# Antibody Fv variants against a gammaproteobacterial thioredoxin family protein

The target, a thioredoxin family protein from Gammaproteobacteria: MKEVKVLGTGCTKCIKTIEIISKIADELNIEVQINKVTDPETIMGYGVMTTPAIIINDVNVHSGSIPHRNEIETWLRDD

The starting Fv, with each chain numbered sequentially and its residues prefixed H: or L: (target residues have no prefix): VH: EVQLVESGGGLVQPGGSLRLSCAASGFTFSSYYMSWVRQAPGKGPEWVANISQDGGSKHYVDSVKGRFTISRDNAKNSLYLQMNSLRAEDTAVYYCARQEGKLHYFDYWGQGTLVTVSS VL: DIQMTQSPSSLSASVGDRVTVTCRASEFIDKFLNWYQQKPGKAPKVLIYAADKLQSGVPSRFSGSGSGTDFTLTISSLQPEDFATYYCQQDLELPYTFGQGTKLEIK

Modelled complex:
């Protein structure tokens, strides 16, 4: 099971990002745990400059925009 | 120079089958998602299917699910679309399109191959 | 599915005119919006990607703007070779969807 952290304070892009990751995981039949991180102090602790930010295996793989679905598929299929 | 050349179109009766091919050149084919996009006469384009770089991920528009199969052979720089159980509404020009590596818009298109499904 | 609605369906304009074409998405798509030009008998050709970024090799008279649900393609000074049909397309969610097109005729 993959854990995906989505960092953001509830903006439209952040909400859409979570929705898209969940939809794609369902399409691929991959179990994911999506952890929303909305607390500003906690977000700052990850050291990201822009949101939404995507953290997988403690690595910031994407920030500042909604990720394209092809990128999400790549992340979810990799271990 | 990026080139995409489709072939395999033709006239086929409803319920028939047809296999489209797309020969790619001028780029590292295996590094790109590839799509089929079709355009019925007088209509706008309709995305049909795409396939990931290694073929591990395939997606289809609902109207063709279960009837069409996208595939690729990276050793031959070729993209394919197997079309079964064809219907009149599948009549269109079928384009092979490359998805740009970072942002995935359709940055190069072939000239298309016509598929006509008619009695 | 995300529906893309273009306006107008067709228009006529003279060489040198400033032309705008609009596109509306049925859902929020941020800047996941591309513009294509298609001439009769030819494949579409991308002009603008990510709502407002100009594809390499495309004349600077073409520009895009907008985000969210409302988008505009602008041709600042229409040229004879710009006679074509223009399509918007969203690439946020599958199925990727195109607008119905805007046919531009040059007087």
């Amino acid at each position: 099971m993959k854990e995906v952290k989505v960092l953001g304070t509830g903006c439209t892009k952040c909400i859409k990002t979570i929705e898209i990751i969940s939809k794609i995981a369902d399409e691929l039949n991959i179990e994911v745990q999506i952890n929303k991180v909305t607390d500003p102090e906690t977000i700052m602790g990850y050291g990201v400059m822009t949101t939404p930010a995507i953290i997988i295996n403690d690595v910031n793989v994407h920030s500042g925009s909604i990720p394209h679905r092809n990128e999400i598929e790549t992340w979810l299929r990799d271990d | 120079e990026v080139q995409l050349v489709e072939s395999g179109g033709g006239l086929v009766q409803p319920g028939g089958s047809l296999r489209l091919s797309c020969a790619a050149s001028g780029f590292t084919f295996s590094s790109y998602y590839m799509s089929w996009v079709r355009q019925a006469p007088g209509k706008g384009p309709e995305w049909v299917a795409n396939i990931s770089q290694d073929g591990g991920s395939k997606h289809y528009v609902d109207s063709v699910k279960g009837r069409f199969t996208i595939s690729r052979d990276n050793a031959k720089n070729s993209l394919y679309l197997q079309m079964n159980s064809l219907r009149a509404e599948d009549t269109a020009v079928y384009y092979c399109a490359r998805q740009e590596g970072k942002l995935h818009y359709f940055d190069y298109w072939g000239q298309g191959t016509l598929v006509t499904v008619s009695s | 599915d995300i529906q893309m609605t273009q306006s107008p369906s067709s228009l006529s304009a003279s060489v040198g005119d400033r032309v705008t074409v609009t596109c509306r998405a049925s859902e929020f798509i941020d800047k996941f919006l591309n513009w294509y030009q298609q001439k009769p008998g030819k494949a579409p050709k991308v002009l603008i990607y990510a709502a407002d970024k100009l594809q390499s090799g495309v004349p600077s008279r073409f520009s895009g703007s907008g985000s969210g649900t409302d988008f505009t393609l602008t041709i600042s000074s229409l040229q004879p070779e710009d006679f074509a049909t223009y399509y918007c397309q969203q690439d946020l969610e599958l199925p990727y969807t195109f607008g119905q097109g805007t046919k531009l005729e040059i007087k």

All structures and binding outcomes here came from a structure prediction model, and none was measured in an assay.

## The light chain at Arg69 and Lys13

The first variant changed L:tyrosine 96 to histidine in CDR-L3, and predicted affinity was far lower than for the starting design. The tyrosine had rested against Arg69, whereas with histidine the model could not place the Fv reliably. A large aromatic ring suits arginine's flat guanidinium group, and the smaller imidazole may have been a poor substitute.

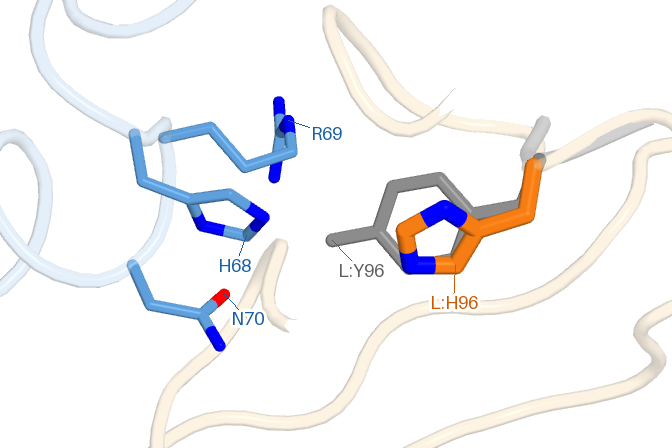
L:tyrosine 96 to histidine, overlaid on the earlier pose near His68, Arg69 and Asn70, with the old side chain gray, the new one orange and target residues blue. In every panel, a dashed line is a polar contact in that particular model; the text goes by what most predictions agree on, which may be fewer bonds.

Combining H:serine 57 to tryptophan in CDR-H2, L:phenylalanine 28 to glutamine in CDR-L1 and L:tyrosine 96 to histidine also gave a much lower predicted affinity. The serine had hydrogen-bonded to Glu73, and the phenylalanine had covered Thr12 and Lys13. No dependable pose emerged. Since the histidine had done this alone, the other two mutations could not be judged.

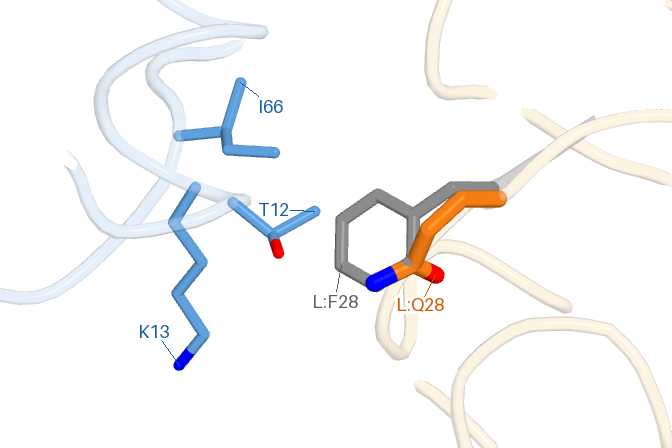
L:phenylalanine 28 to glutamine, overlaid on the earlier pose beside Thr12, Lys13 and Ile66.

With H:serine 57 to leucine, L:aspartate 30 to asparagine and L:tyrosine 96 to leucine, predicted affinity again fell steeply. These removed the hydroxyl at Glu73, a CDR-L1 charge paired with Lys13 and the ring at Arg69. The docking was too uncertain to show which loss mattered.

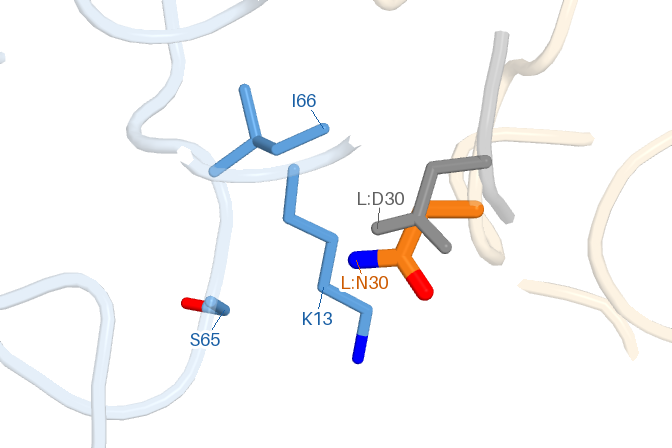
L:aspartate 30 to asparagine, with Lys13, Ser65 and Ile66.

L:aspartate 30 to asparagine was then tried alone, and predicted affinity was far lower. The aspartate had lain against Lys13 and Ile66 and formed a salt bridge with the lysine, while the asparagine variant had no trustworthy pose. Asparagine keeps nearly the same shape without the charge, so the carboxylate was probably what this site needed.

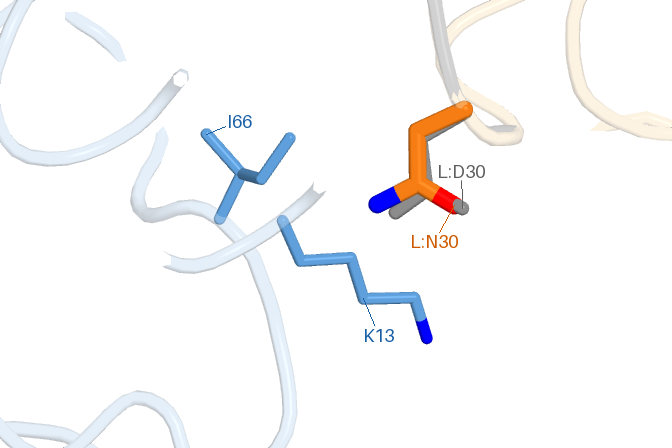
L:aspartate 30 to asparagine, overlaid on the earlier pose near Lys13 and Ile66.

Changing L:phenylalanine 28 to glutamate made predicted affinity much higher, and this variant became the running best. The glutamate touched Thr12 and Lys13 just as the ring had. Elsewhere, L:Asp30 gained a hydrogen bond to the Ile66 backbone, L:Glu27 came close to the like-charged Glu19, and H:Tyr33 and H:His59 lost their bonds to Glu73. An acid may suit this lysine-rich patch, but it made no salt bridge, and the contacts did not account for so large a gain.

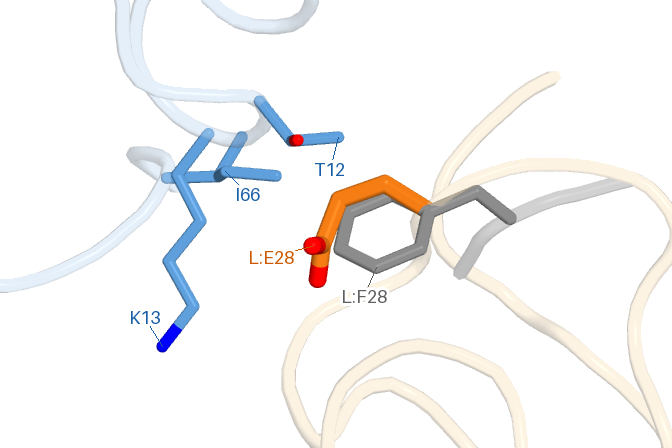
L:phenylalanine 28 to glutamate, with Thr12, Lys13 and Ile66.

Predicted affinity was essentially unchanged by L:leucine 94 to isoleucine in CDR-L3, which was not kept. Leucine had leaned on Arg69, and its β-branched isomer only grazed it, suggesting that close packing here contributed little.

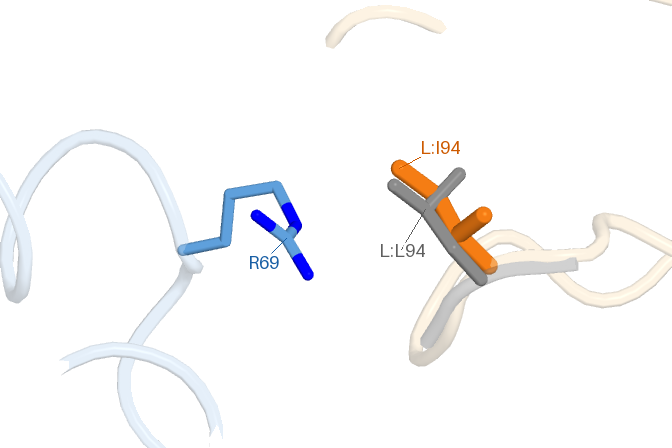
L:leucine 94 to isoleucine, beside Arg69.

## CDR-H2 and the target's Glu27 and Leu28

H:serine 57 to leucine, this time alone, gave a higher predicted affinity and was carried forward. In the running best the serine had no persistent partner, whereas leucine reached the target's Glu27 and Leu28. H:His59 also engaged that glutamate, and H:Tyr33 recovered its bond to Glu73. L:Glu27 moved clear of Glu19, although L:Leu92 and L:Leu94 lost contact with Lys16 and Arg69, respectively. Replacing an idle polar group with a hydrophobic one beside Leu28 plausibly helped.

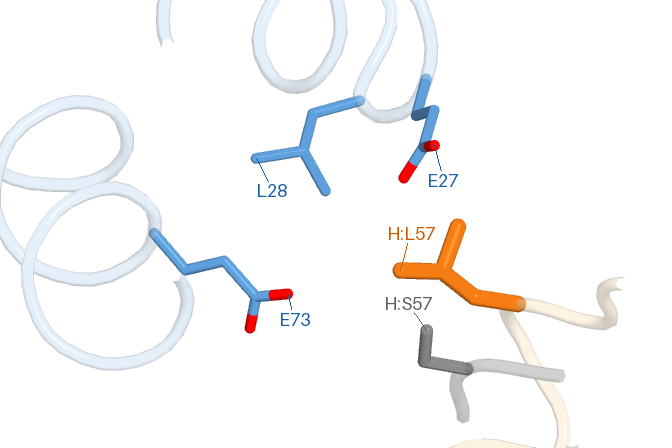
H:serine 57 to leucine, with the target's Glu27, Leu28 and Glu73.

## The Ile66 loop and the Asn70–Arg77 helix

The next mutation, L:phenylalanine 32 to leucine in CDR-L1, left predicted affinity far below the running best. The ring had packed against Ile66 and His68, but leucine only brushed these and Pro67. Despite some new packing elsewhere, H:Leu57 and H:His59 both let go of the target's Glu27. In this setting, the smaller side chain apparently could not fill the space against the loop.

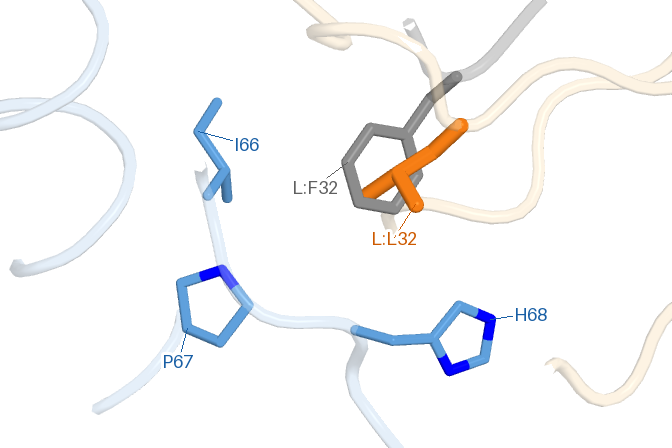
L:phenylalanine 32 to leucine, with Ile66, Pro67 and His68.

For H:tyrosine 33 to tryptophan in CDR-H1, predicted affinity was much lower. The tyrosine's hydrogen bond to Glu73 gave way to indole packing on Asn70, and the Fv shifted. CDR-H2 left the target's Glu27, with H:Leu57 moving onto Glu73 and Arg77 and H:Asp54 pairing with Arg77. The bulkier ring may have fitted poorly against this polar helix face.

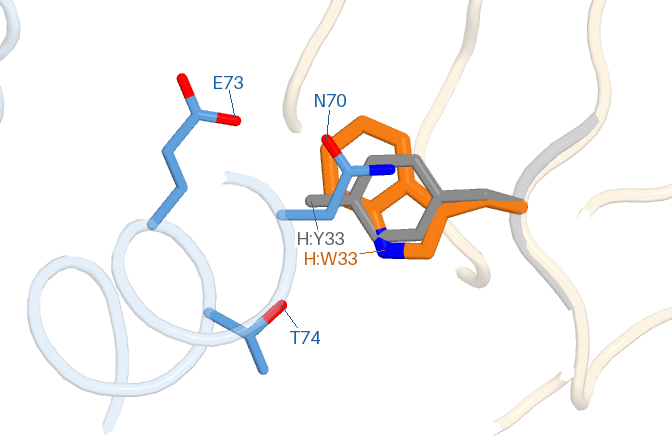
H:tyrosine 33 to tryptophan, with the old binder overlaid on the new pose near Asn70, Glu73 and Thr74.

Predicted affinity was lower with H:histidine 59 to lysine in CDR-H2. The histidine's hydrogen bond to the target's Glu27 became a salt bridge, and H:His104 gained a bond to Asn70, but H:Leu57 lost its contact with the glutamate. An exposed ion pair made by a flexible lysine often yields little, which may be why it did not compensate.

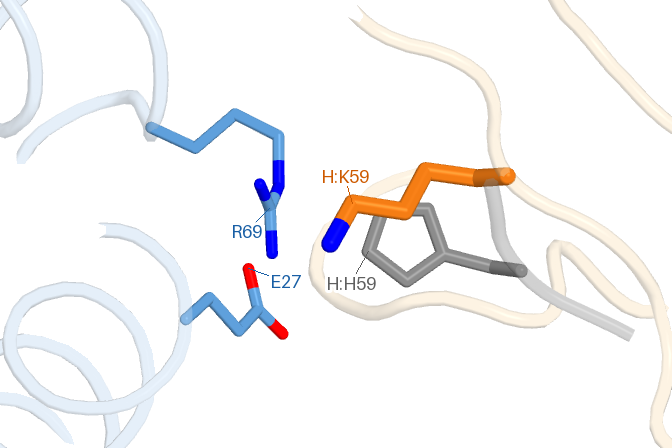
H:histidine 59 to lysine, with the target's Glu27 and Arg69.

H:leucine 103 to asparagine in CDR-H3 made no real difference to predicted affinity and was set aside. The leucine had bonded to His68 through its backbone, while asparagine scarcely reached that residue. The pose moved, again trading the target's Glu27 contacts for an H:Asp54 salt bridge to Arg77. The gains and losses seemed to balance.

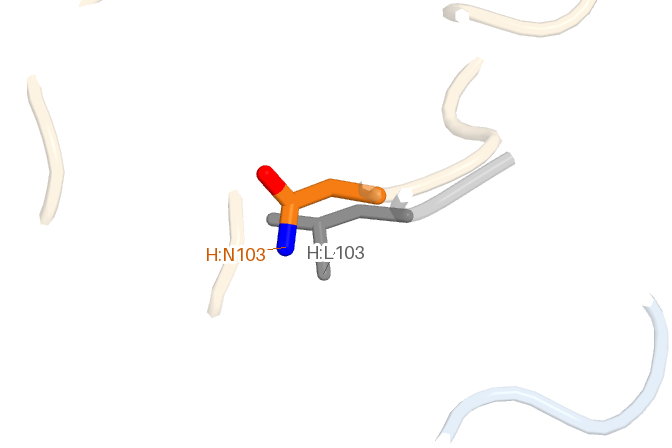
H:leucine 103 to asparagine, with the old binder overlaid on the new pose and no target residue near enough to draw.

With H:tyrosine 33 to arginine, predicted affinity stayed about level, so the tyrosine remained. Arginine turned the hydrogen bond to Glu73 into a salt bridge but brought its positive charge close to Arg69, and the two effects may have cancelled. Unlike tryptophan, it preserved a polar link to Glu73.

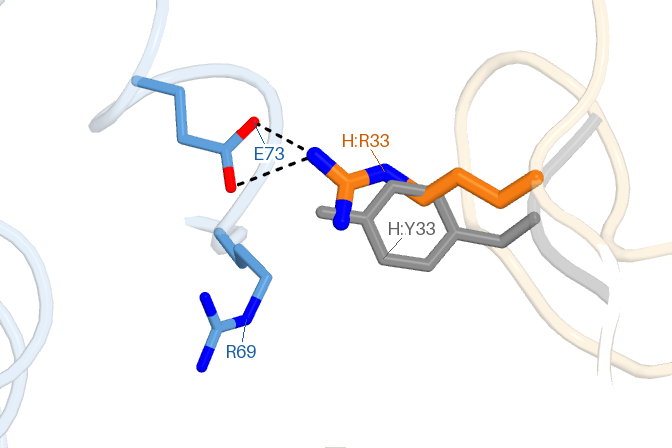
H:tyrosine 33 to arginine, with Arg69 and Glu73.

A variant carrying H:tyrosine 33 to asparagine, L:aspartate 30 to isoleucine and L:phenylalanine 32 to tyrosine had a far lower predicted affinity. The original residues had bonded to Glu73, Lys13 and the Ile66 backbone and packed along the Ile66 loop. The model found no convincing arrangement for their replacements. Losing the aspartate might have sufficed, as it had earlier, but no mutation was isolated.

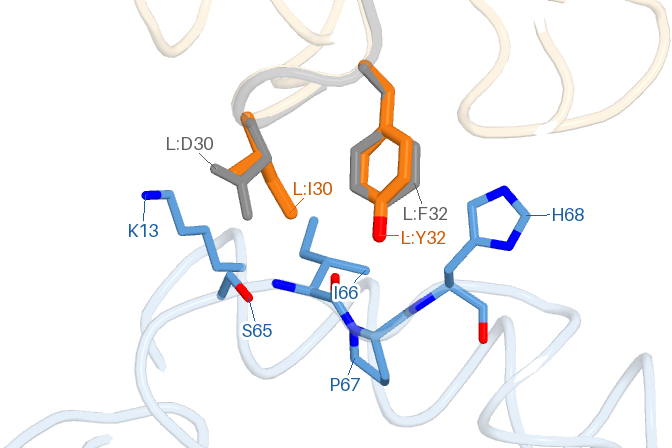
L:aspartate 30 to isoleucine and L:phenylalanine 32 to tyrosine, overlaid on the earlier pose near Lys13, Ser65, Ile66, Pro67 and His68.

Changing H:lysine 102 to methionine in CDR-H3 lowered predicted affinity. The residue's backbone hydrogen bond moved from His68 to Asn70, and L:Leu92 regained contact with Lys16. Neither side chain had a clear partner, so the contacts left the drop unexplained.

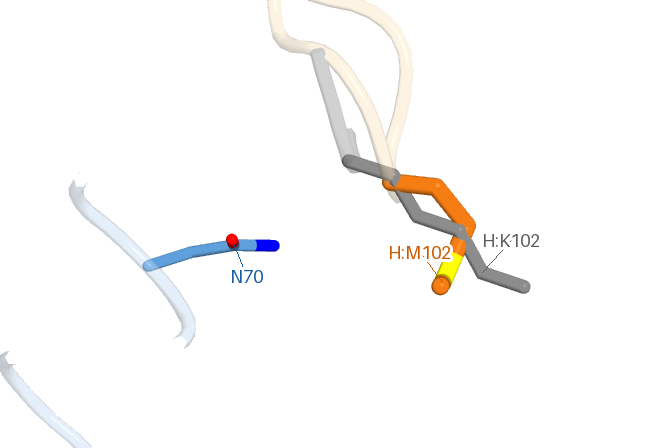
H:lysine 102 to methionine, beside Asn70.

## CDR-L1 together with the heavy chain

H:glutamine 53 to arginine in CDR-H2, L:glutamate 28 to phenylalanine and L:phenylalanine 32 to leucine together gave a higher predicted affinity, making this variant the running best. The glutamine had lacked a lasting contact, but arginine formed a salt bridge with Glu71 and a hydrogen bond to Thr74. The restored L:Phe28 covered Ile66 as well as Thr12 and Lys13, while L:Leu32 kept the contact with Ile66 but not His68. The Fv shifted off the target's Glu27, and H:Asp54 paired with Arg77, albeit near the like-charged Asp79.

This was surprising, because the leucine alone had been very costly and the phenylalanine reversed an earlier gain. The arginine may have anchored the new pose while L:Phe28 supplemented the packing on Ile66, but the individual contributions could not be separated.

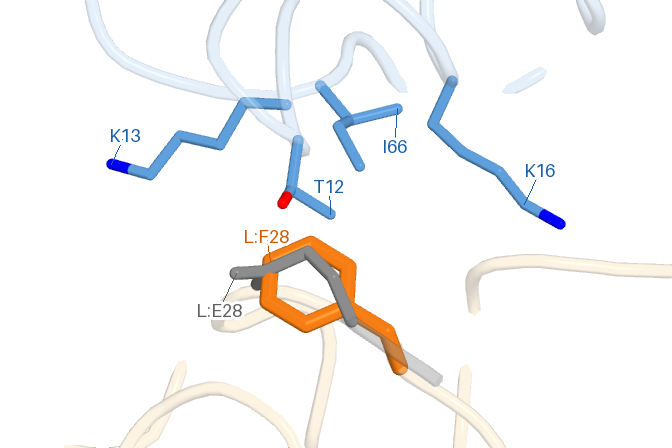
L:glutamate 28 to phenylalanine, with Thr12, Lys13, Lys16 and Ile66.

Predicted affinity was far lower after H:leucine 103 to arginine, L:aspartate 30 to tyrosine and L:leucine 92 to isoleucine. H:Leu103 had only skimmed His68, but L:Asp30 had held Lys13 and the Ile66 backbone, and L:Leu92 in CDR-L3 had sat against Ile20 and Ile66. The variant could not be docked with confidence. The missing carboxylate was again the likeliest cause, though the other mutations may have contributed.

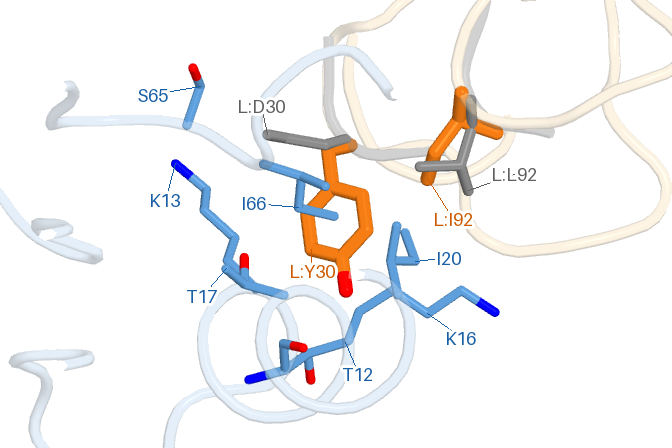
L:aspartate 30 to tyrosine and L:leucine 92 to isoleucine, overlaid on the earlier pose near Lys13, Lys16, Ile20 and Ile66.

## The whole interface

The best design overall carried H:glutamine 53 to arginine, H:serine 57 to leucine and L:phenylalanine 32 to leucine. Its interface was confidently modelled, and its predicted affinity was far higher than at the start.

Its sequence: VH: EVQLVESGGGLVQPGGSLRLSCAASGFTFSSYYMSWVRQAPGKGPEWVANISRDGGLKHYVDSVKGRFTISRDNAKNSLYLQMNSLRAEDTAVYYCARQEGKLHYFDYWGQGTLVTVSS VL: DIQMTQSPSSLSASVGDRVTVTCRASEFIDKLLNWYQQKPGKAPKVLIYAADKLQSGVPSRFSGSGSGTDFTLTISSLQPEDFATYYCQQDLELPYTFGQGTKLEIK

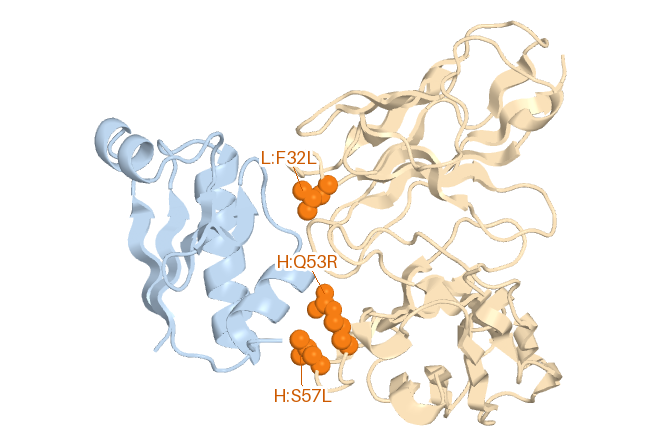
The final complex, with the target pale blue, the binder pale orange and the side chains that differ from the start as orange spheres.

On the light chain, the predictions favored aspartate at L:30, paired with Lys13, and tyrosine at L:96, against His68, Arg69 and Asn70. Every variant that replaced either lost its reliable pose, and a single substitution was enough in each case. Between these anchors, Ile66 was covered by hydrophobic side chains at L:28, L:32 and L:92, although L:28 also did well as glutamate.

On the heavy chain, they favored polar partners for the Asn70–Arg77 helix: tyrosine or arginine at H:33 for Glu73, and histidine at H:59. The final design also used H:Arg53 for Glu71, H:Asp54 for Arg77 and H:His104 for Asn70 and Glu71, though none of these was tested alone. At H:57, leucine beside the target's Leu28 was preferred to serine.

The predictions argued against tryptophan at H:33, lysine at H:59, methionine at H:102, and leucine at L:32 without accompanying changes. An added salt bridge did not by itself ensure a higher predicted affinity, so each was best judged alongside its neighboring charges and the contacts it displaced.